Interviewer: A tryptophan sits on a strand of the target site, in the histone H3 lysine-37 methyltransferase of Schizosaccharomyces pombe. The binder is a nanobody, numbered sequentially rather than by an antibody scheme.

The target sequence is: MRIPVIRSPLEIRDTERKGRGVFALEPIPAQTCIEISPVLMFSKEEYEQHGQYTVLNEYTYVWSEGKQGLALGLGSMFNHDRHPNVYWKKDNRNNYISYYTLREIKTNEELCISYGDHLWFEDEASSASRISPNEENEDFPLQNISL

The starting nanobody is: DVQLVESGGGLVQAGGSLRLSCAASGFTLRRFIMYWGRQAPGKGREWVSGILSRDGDTAYASSVKGRFTISRDNAKNTLYLQMNNLKPEDTALYYCARRHSRIGNLVYWGQGTQVTVSS

Predicted structure:
């Protein structure tokens, strides 16, 4: 299997409060695939016994069956914003994540994803979503920890 | 073993204050997004406050903003909720919850601590 390496006009910069982030070097049109990150997979057992006690928990993506994935390349470098300008899609068969712009991106704009659809809270639907299992996988006992 | 144990609840008169604690074991609290939620009798769960793992940004439900303060003590692996100017409508079972800091909704709940605010 072949996964293309995309060379997008991006760079990593320090941010004041979020550590490092990904920034555009030139304008990028909406709906542009800007990154395809292969994923380094951690089994449920390995992550629960070891990975969750390390900084990996600040970078990994939740995967199916309790697995955790570290997006290689730029995929683990995107910061969160409640109004993101990048969305992403998991490929569970081939273990990669593709990242796309939601709108036109201006030069020097930070590229951000959402870490969850409703991380920030101001209504009941938002609260339910932030706590409910609204994710691309079903890796936890839904009935025991659902809202 | 992951555990979240809430304490500090009780009976308090309106206008009073309480400080809730959530002792975490089996994981490093700062590496997760942490929440306080509550559930009043006969009502659904309501999100109260949250704190992000990485930068520590906080957020509050509009009903408690200005009155409640979320904080954490990383050395004690403990999450706190300072509740001031309590109202009868704040009466609920309060629980802390752990969420993965990245995309995904892997959530663990504590057992909760009861807060009752009398008029």
């Amino acid at each position: 299997m072949r996964i293309p390496v995309i060379r997008s006009p991006l760079e990593i910069r320090d941010t004041e409060r979020k550590g490092r982030g990904v920034f555009a070097l030139e304008p990028i049109p909406a709906q542009t695939c800007i990154e395809i990150s292969p994923v380094l997979m951690f089994s449920k057992e390995e992550y629960e016994q070891h990975g969750q006690y390390t900084v990996l928990n600040e970078y990994t993506y939740v995967w199916s069956e309790g697995k955790q994935g570290l997006a290689l390349g730029l995929g683990s470098m995107f910061n969160h914003d409640r109004h993101p300008n990048v969305y992403w899609k998991k490929d569970n068969r081939n273990n990669y994540i593709s990242y796309y712009t939601l709108r036109e991106i201006k030069t020097n704009e930070e590229l951000c994803i959402s870490y969850g659809d409703h991380l920030w809270f101001e209504d009941e639907a938002s609260s339910a979503s932030r706590i409910s299992p609204n994710e691309e996988n079903e890796d936890f006992p839904l009935q025991n920890i659902s809202l | 073993d992951v555990q979240l144990v809430e304490s500090g609840g009780g009976l308090v008169q309106a206008g009073g204050s309480l400080r809730l604690s959530c002792a975490a074991s089996g994981f490093t609290l700062r590496r997760f997004i942490m929440y306080w939620g509550r559930q009043a009798p006969g009502k659904g769960r309501e999100w109260v406050s949250g704190i992000l793992s990485r930068d520590g940004d906080t957020a509050y439900a509009s009903s408690v903003k200005g009155r409640f303060t979320i904080s954490r003590d990383n050395a004690k692996n403990t999450l706190y909720l300072q509740m001031n100017n309590l109202k009868p409508e704040d009466t609920a079972l309060y629980y802390c919850a752990r969420r993965h800091s990245r995309i995904g909704n892997l959530v663990y709940w504590g057992q909760g601590t009861q807060v009752t605010v009398s008029s």

What kind of evidence do we have?

Designer: Every structure and outcome here is computed, and nothing is measured. Each mutant is compared with the parent, the best design so far.

Interviewer: What does R30F/G104L/N105F do, in CDR1 and CDR3?

Designer: The predicted effect is neutral, leaving an equally poor design. Neither the start nor this more hydrophobic mutant has a reliable pose to interpret.

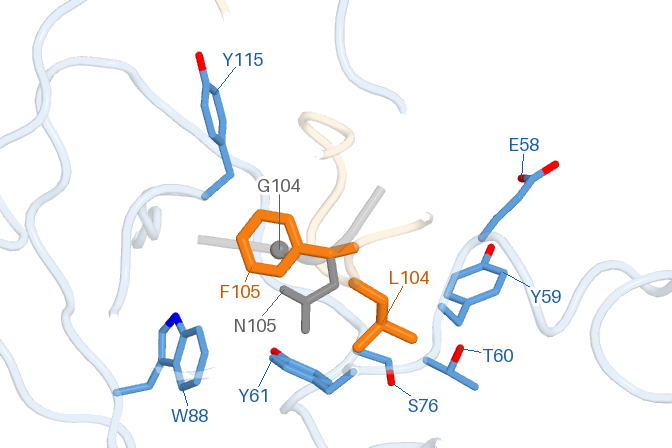
G104L/N105F near target Y61, W88 and Y115, with the old binder overlaid on the new pose, old side chains gray, new ones orange and target residues blue. In every panel, a dashed line is a polar contact in that particular model; a bond that most other predictions lack is treated as absent in the text.

Interviewer: And G26I/N105M/L106M, in the same loops?

Designer: The calculation rates it just as poorly. Its placement remains uncertain, and the start stays the parent.

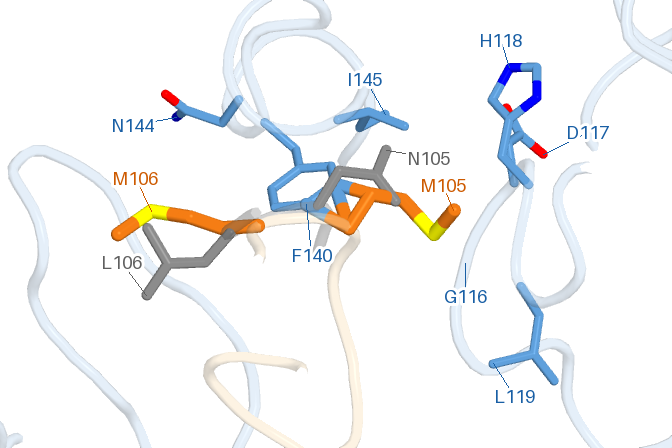
N105M/L106M near target D117, H118 and F140.

Interviewer: What about N105D alone?

Designer: It is predicted to be helpful and becomes the parent. A credible pose appears, with binder D105 against target H118. Aspartate may suit a histidine neighbor better than neutral asparagine does, although no salt bridge is modelled.

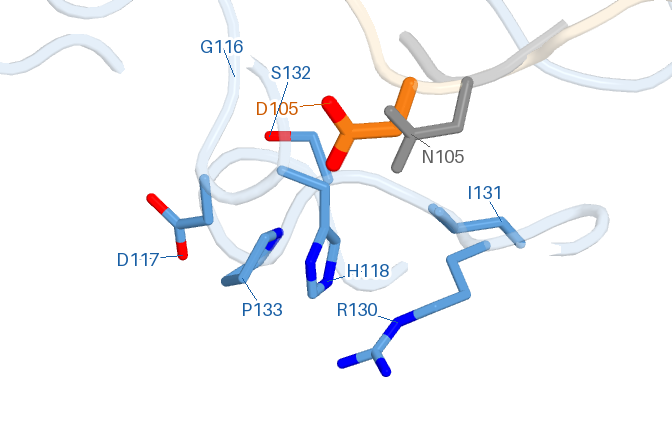
N105D near target G116, D117 and H118.

Interviewer: How does R54Y/R99L/R102K fare?

Designer: It is expected to be a weaker binder. In the parent, R54 in CDR2 forms a salt bridge with target E58, while R99 and R102 in CDR3 hydrogen-bond to the target backbone. Replacing these arginines leaves no dependable pose, and any of them could be responsible.

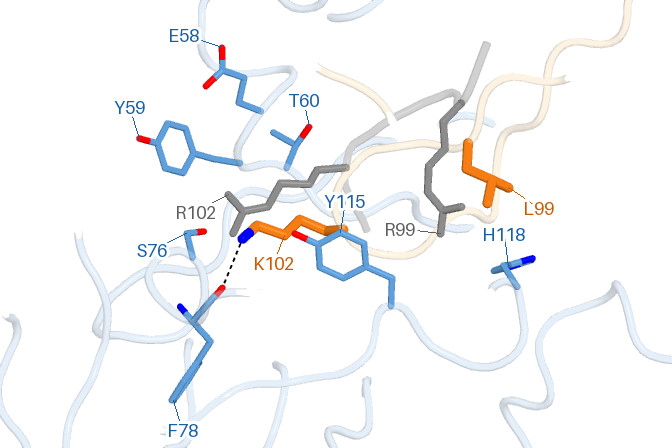
R99L/R102K near target E58, F78 and Y115.

Interviewer: And R54I/S101Q/D105L?

Designer: The predicted effect is negative, and the pose becomes uncertain. The mutant gives up the charge that pairs with target E58, the serine that bonds to target T60 and Q68, and the aspartate beside target H118.

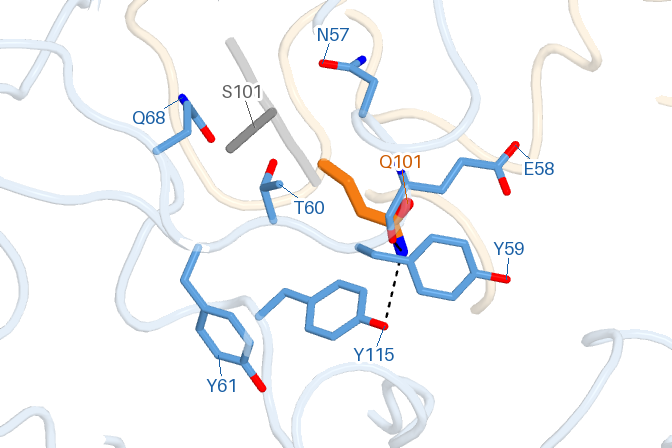
S101Q near target N57, T60 and Q68.

Interviewer: What happens with I103V, in CDR3?

Designer: The prediction is about unchanged, and the parent stays. Its isoleucine lies against target Y61, W88 and Y115, with backbone bonds to target T60 and V62. Valine is one carbon smaller, but this mutant cannot be placed reliably enough to compare contacts.

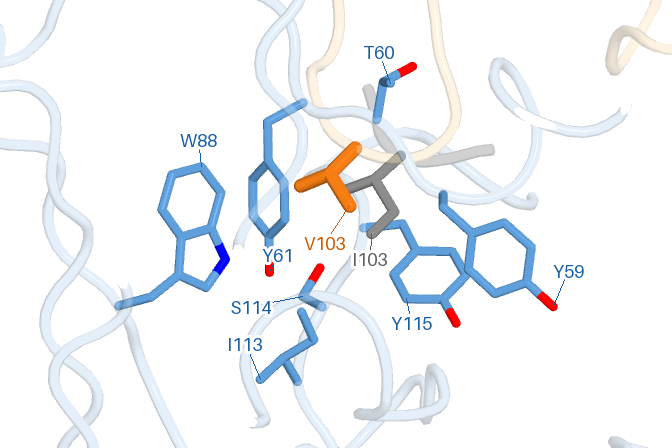
I103V near target Y61, W88 and Y115.

Interviewer: And R99K/S101G/I103V, all in CDR3?

Designer: The modelled interaction gets much stronger, making this the parent. Binder K99 keeps the bond to the backbone of target Y115, and V103 keeps isoleucine's contacts. Binder G101 trades serine's bonds for a backbone bond to target N57. The pose shifts, and binder R102 gains backbone pairing with target T60. Glycine's flexibility may help the loop settle, but this mutant cannot apportion the credit.

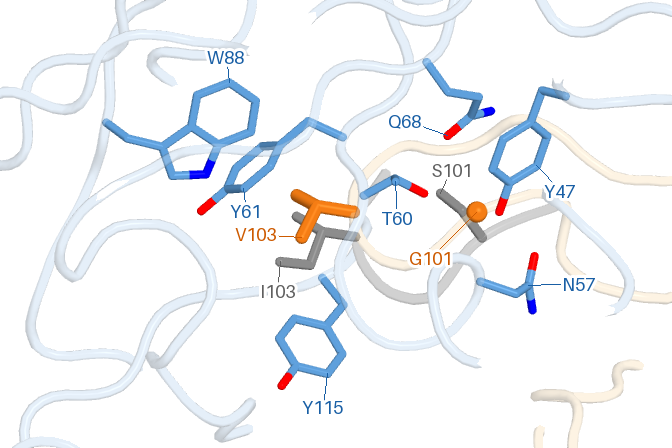
S101G/I103V near target N57, T60, Y61 and W88.

Interviewer: What comes of D55G/L106R?

Designer: It is favored by the calculation, and both replacements carry forward. In CDR2, binder D55 only rests against target R17, whereas glycine hydrogen-bonds to it through the backbone. In CDR3, R106 keeps leucine's contact with target V62 and adds salt bridges to target E48 and E135, despite the like charge of target K44 nearby. The pose also moves, and either replacement could supply the gain.

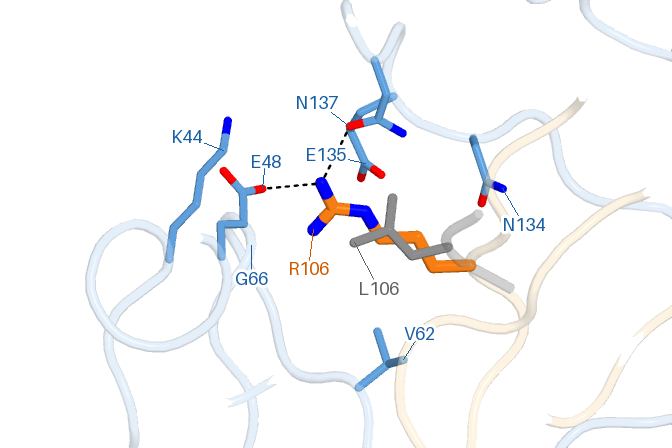
L106R near target K44, E48, V62 and E135.

Interviewer: How about R54E/A59L, in CDR2?

Designer: The predicted effect is strongly negative. The salt bridge to target E58 becomes an encounter between like charges, a plausible cause. Binder L59 reaches target H118 as well as F121, but its own effect cannot be separated.

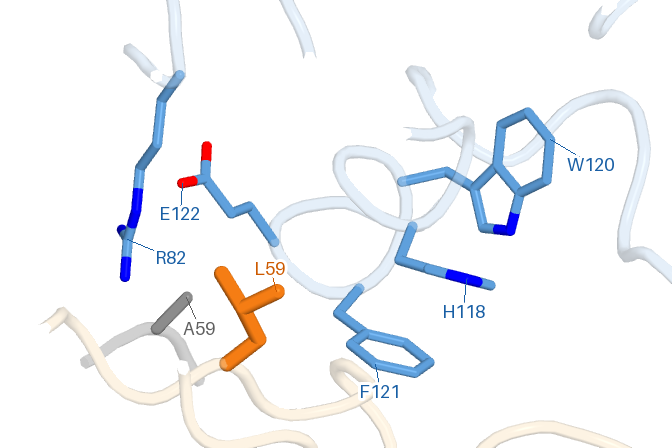
A59L near target H118 and F121.

Interviewer: What does R106P do?

Designer: This mutant is expected to be a far weaker binder. Proline still touches target V62 but cannot form arginine's salt bridges. As the pose shifts, binder R54 and K99 lose their bonds to target E58 and Y115, suggesting that the rigid ring disturbs the loop.

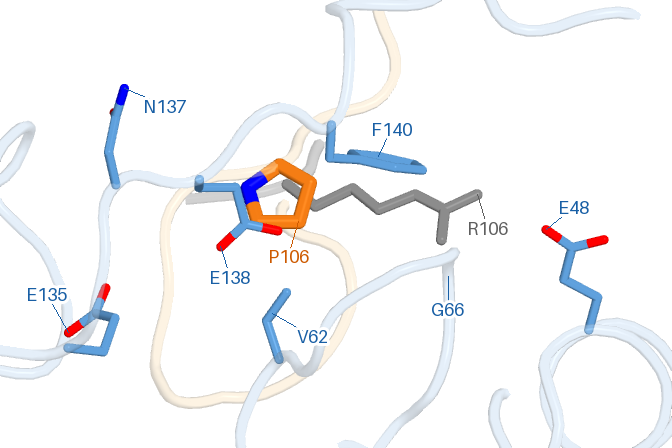
R106P near target E48, V62 and F140.

Interviewer: And F32S/R106A?

Designer: The pair is predicted to be harmless, though no improvement, so the parent stays. Binder S32 in CDR1 loses phenylalanine's contact with target N57. Alanine keeps target V62 without the salt bridges, in an altered pose. Those bridges therefore look dispensable here, and proline's cost more likely reflects backbone shape.

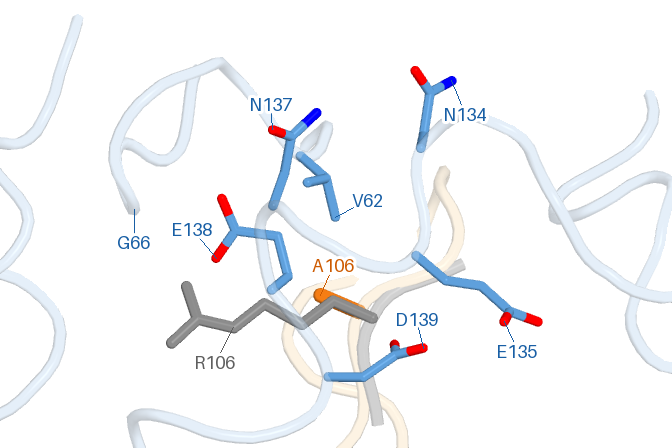
R106A near target V62, E135 and E138.

Interviewer: What about G26Y/V107S/Y108H?

Designer: It is heavily disfavored by the calculation. Local contacts explain little, since these CDR1 and CDR3 positions at most graze the target. The effect may be indirect, as the nanobody shifts and its R31 loses packing against target V55 and E58.

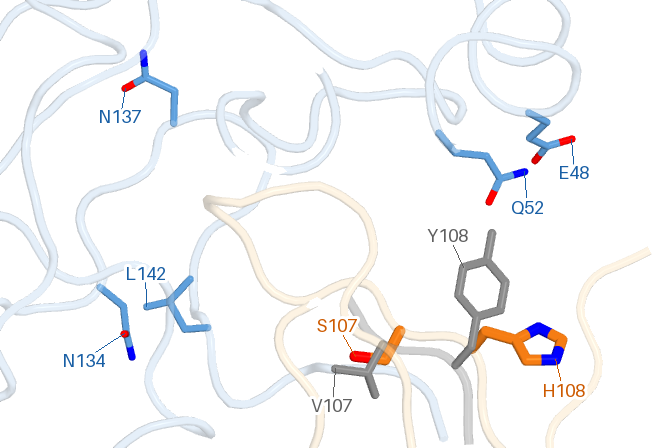
V107S/Y108H near target E48 and Q52.

Interviewer: How does Y35A fare, in CDR1?

Designer: The modelled interaction gets weaker. The tyrosine has no consistent target contact, and alanine only brushes target H118. Yet binder I33 leaves target Y115 and binder W47 leaves target F121, so the ring may support the nanobody's own binding surface.

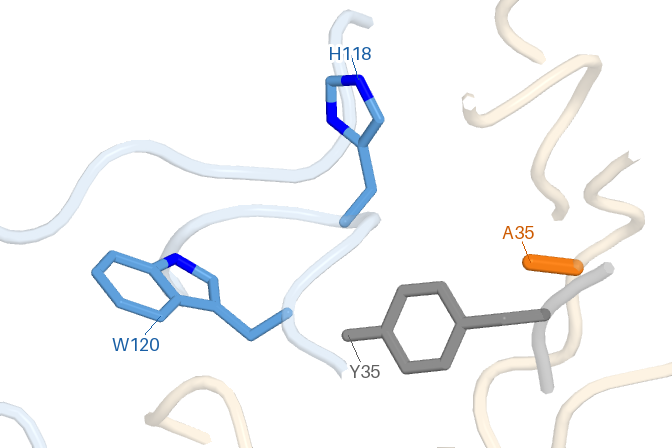
Y35A near target H118 and W120.

Interviewer: And G26F/I33Y/D105S?

Designer: That is predicted to be very harmful, and no trustworthy pose remains. In the parent, I33 lies against target Y115, and D105 against target G116 and H118. Extra bulk in CDR1, loss of the aspartate, or both may be to blame.

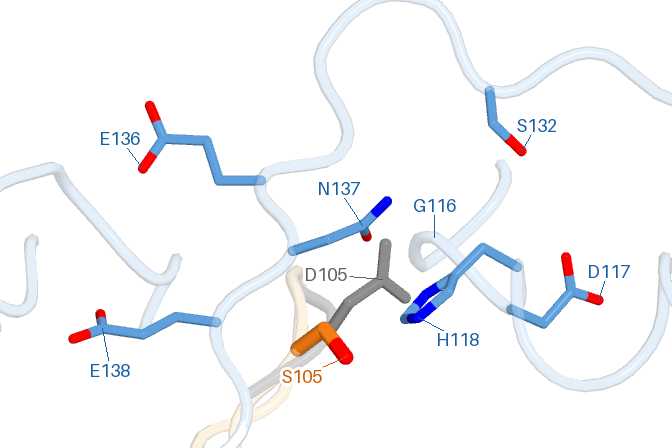
D105S near target G116, D117 and H118.

Interviewer: What happens with V103I?

Designer: The modelled interaction gets much weaker. Isoleucine has the same target partners as valine, so those contacts don't explain it, but the pose moves and binder V2 and F27 leave target Y53. Since the two residues are about level in the earlier parent, the extra carbon may matter only once the loop sits differently.

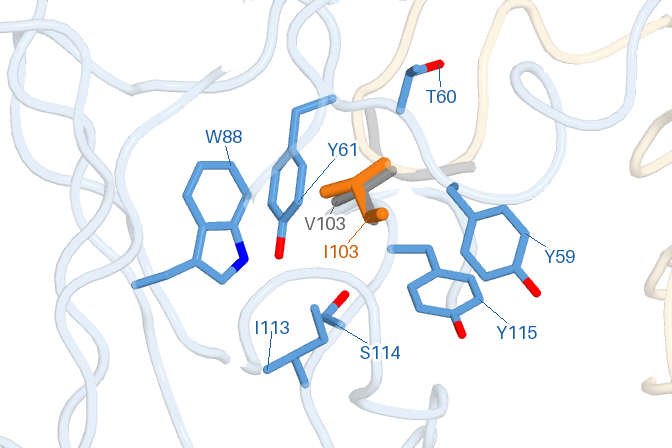
V103I near target Y61, W88 and Y115.

Interviewer: What comes of R102V/R106L/V107Y, in CDR3?

Designer: The calculation strongly disfavors it. Binder V102 keeps backbone pairing with target T60 but loses arginine's hydrogen bonds to target N57, S76, F78 and Y115. Binder L106 drops the salt bridges, and Y107 meets target I145. Losing the network around binder R102 is a likely cause, though it is not isolated.

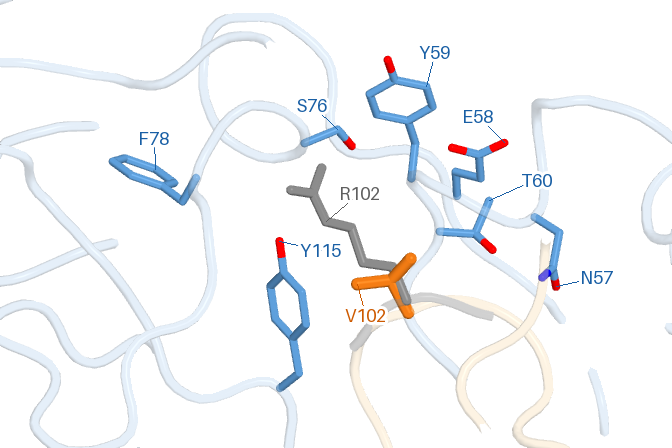
R102V near target N57, S76, F78 and Y115.

Interviewer: And F32D/V103I/R106L?

Designer: A weaker binder is expected. Binder D32 puts negative charge near target E58, which loses its salt bridge to binder R31. Binder I103 keeps valine's partners, while L106 leaves target V62 and the glutamates. The cost is smaller than for V103I alone, so these effects apparently don't simply add.

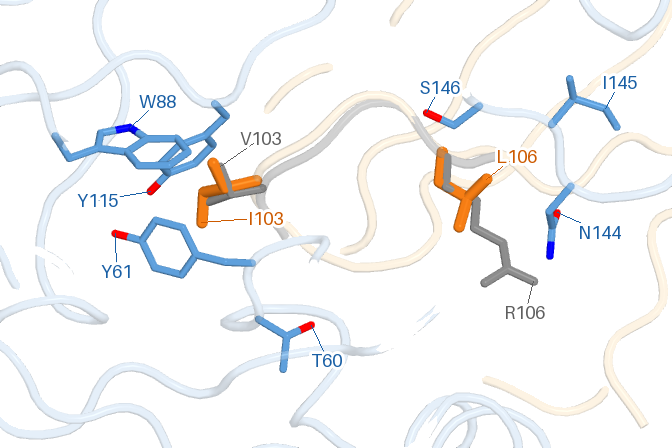
V103I/R106L near target Y61, W88 and I145.

Interviewer: Which design is best overall?

Designer: The one carrying D55G/R99K/S101G/I103V/N105D/L106R. It is expected to be a far stronger binder than the start, with moderate confidence in its modelled interface.

Its sequence is: DVQLVESGGGLVQAGGSLRLSCAASGFTLRRFIMYWGRQAPGKGREWVSGILSRGGDTAYASSVKGRFTISRDNAKNTLYLQMNNLKPEDTALYYCARKHGRVGDRVYWGQGTQVTVSS

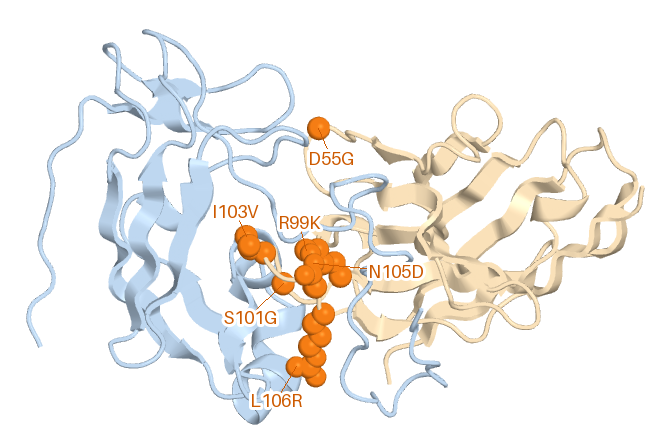
The whole final complex, with the target pale blue, the binder pale orange and side chains that differ from the start as orange spheres.

Interviewer: What does this target want from a binder?

Designer: The predictions favor a CDR3 whose backbone pairs with target N57, T60, V62 and Y115. In that loop, they favor a long, hydrogen-bonding arginine at 102, a compact valine at 103 against target Y61, W88 and Y115, and aspartate at 105 beside target H118. Binder K99, G101 and G55 belong to favored combinations, without individual proof. Around the loop, binder R31 and R54 offer positive charge to target E58, while position 106 takes arginine or, alongside F32S, alanine.

The predictions argue against acidic side chains near target E58, proline at binder 106, and isoleucine at 103 in the final loop. They also discourage trimming binder Y35, even though it has no steady contact with the target.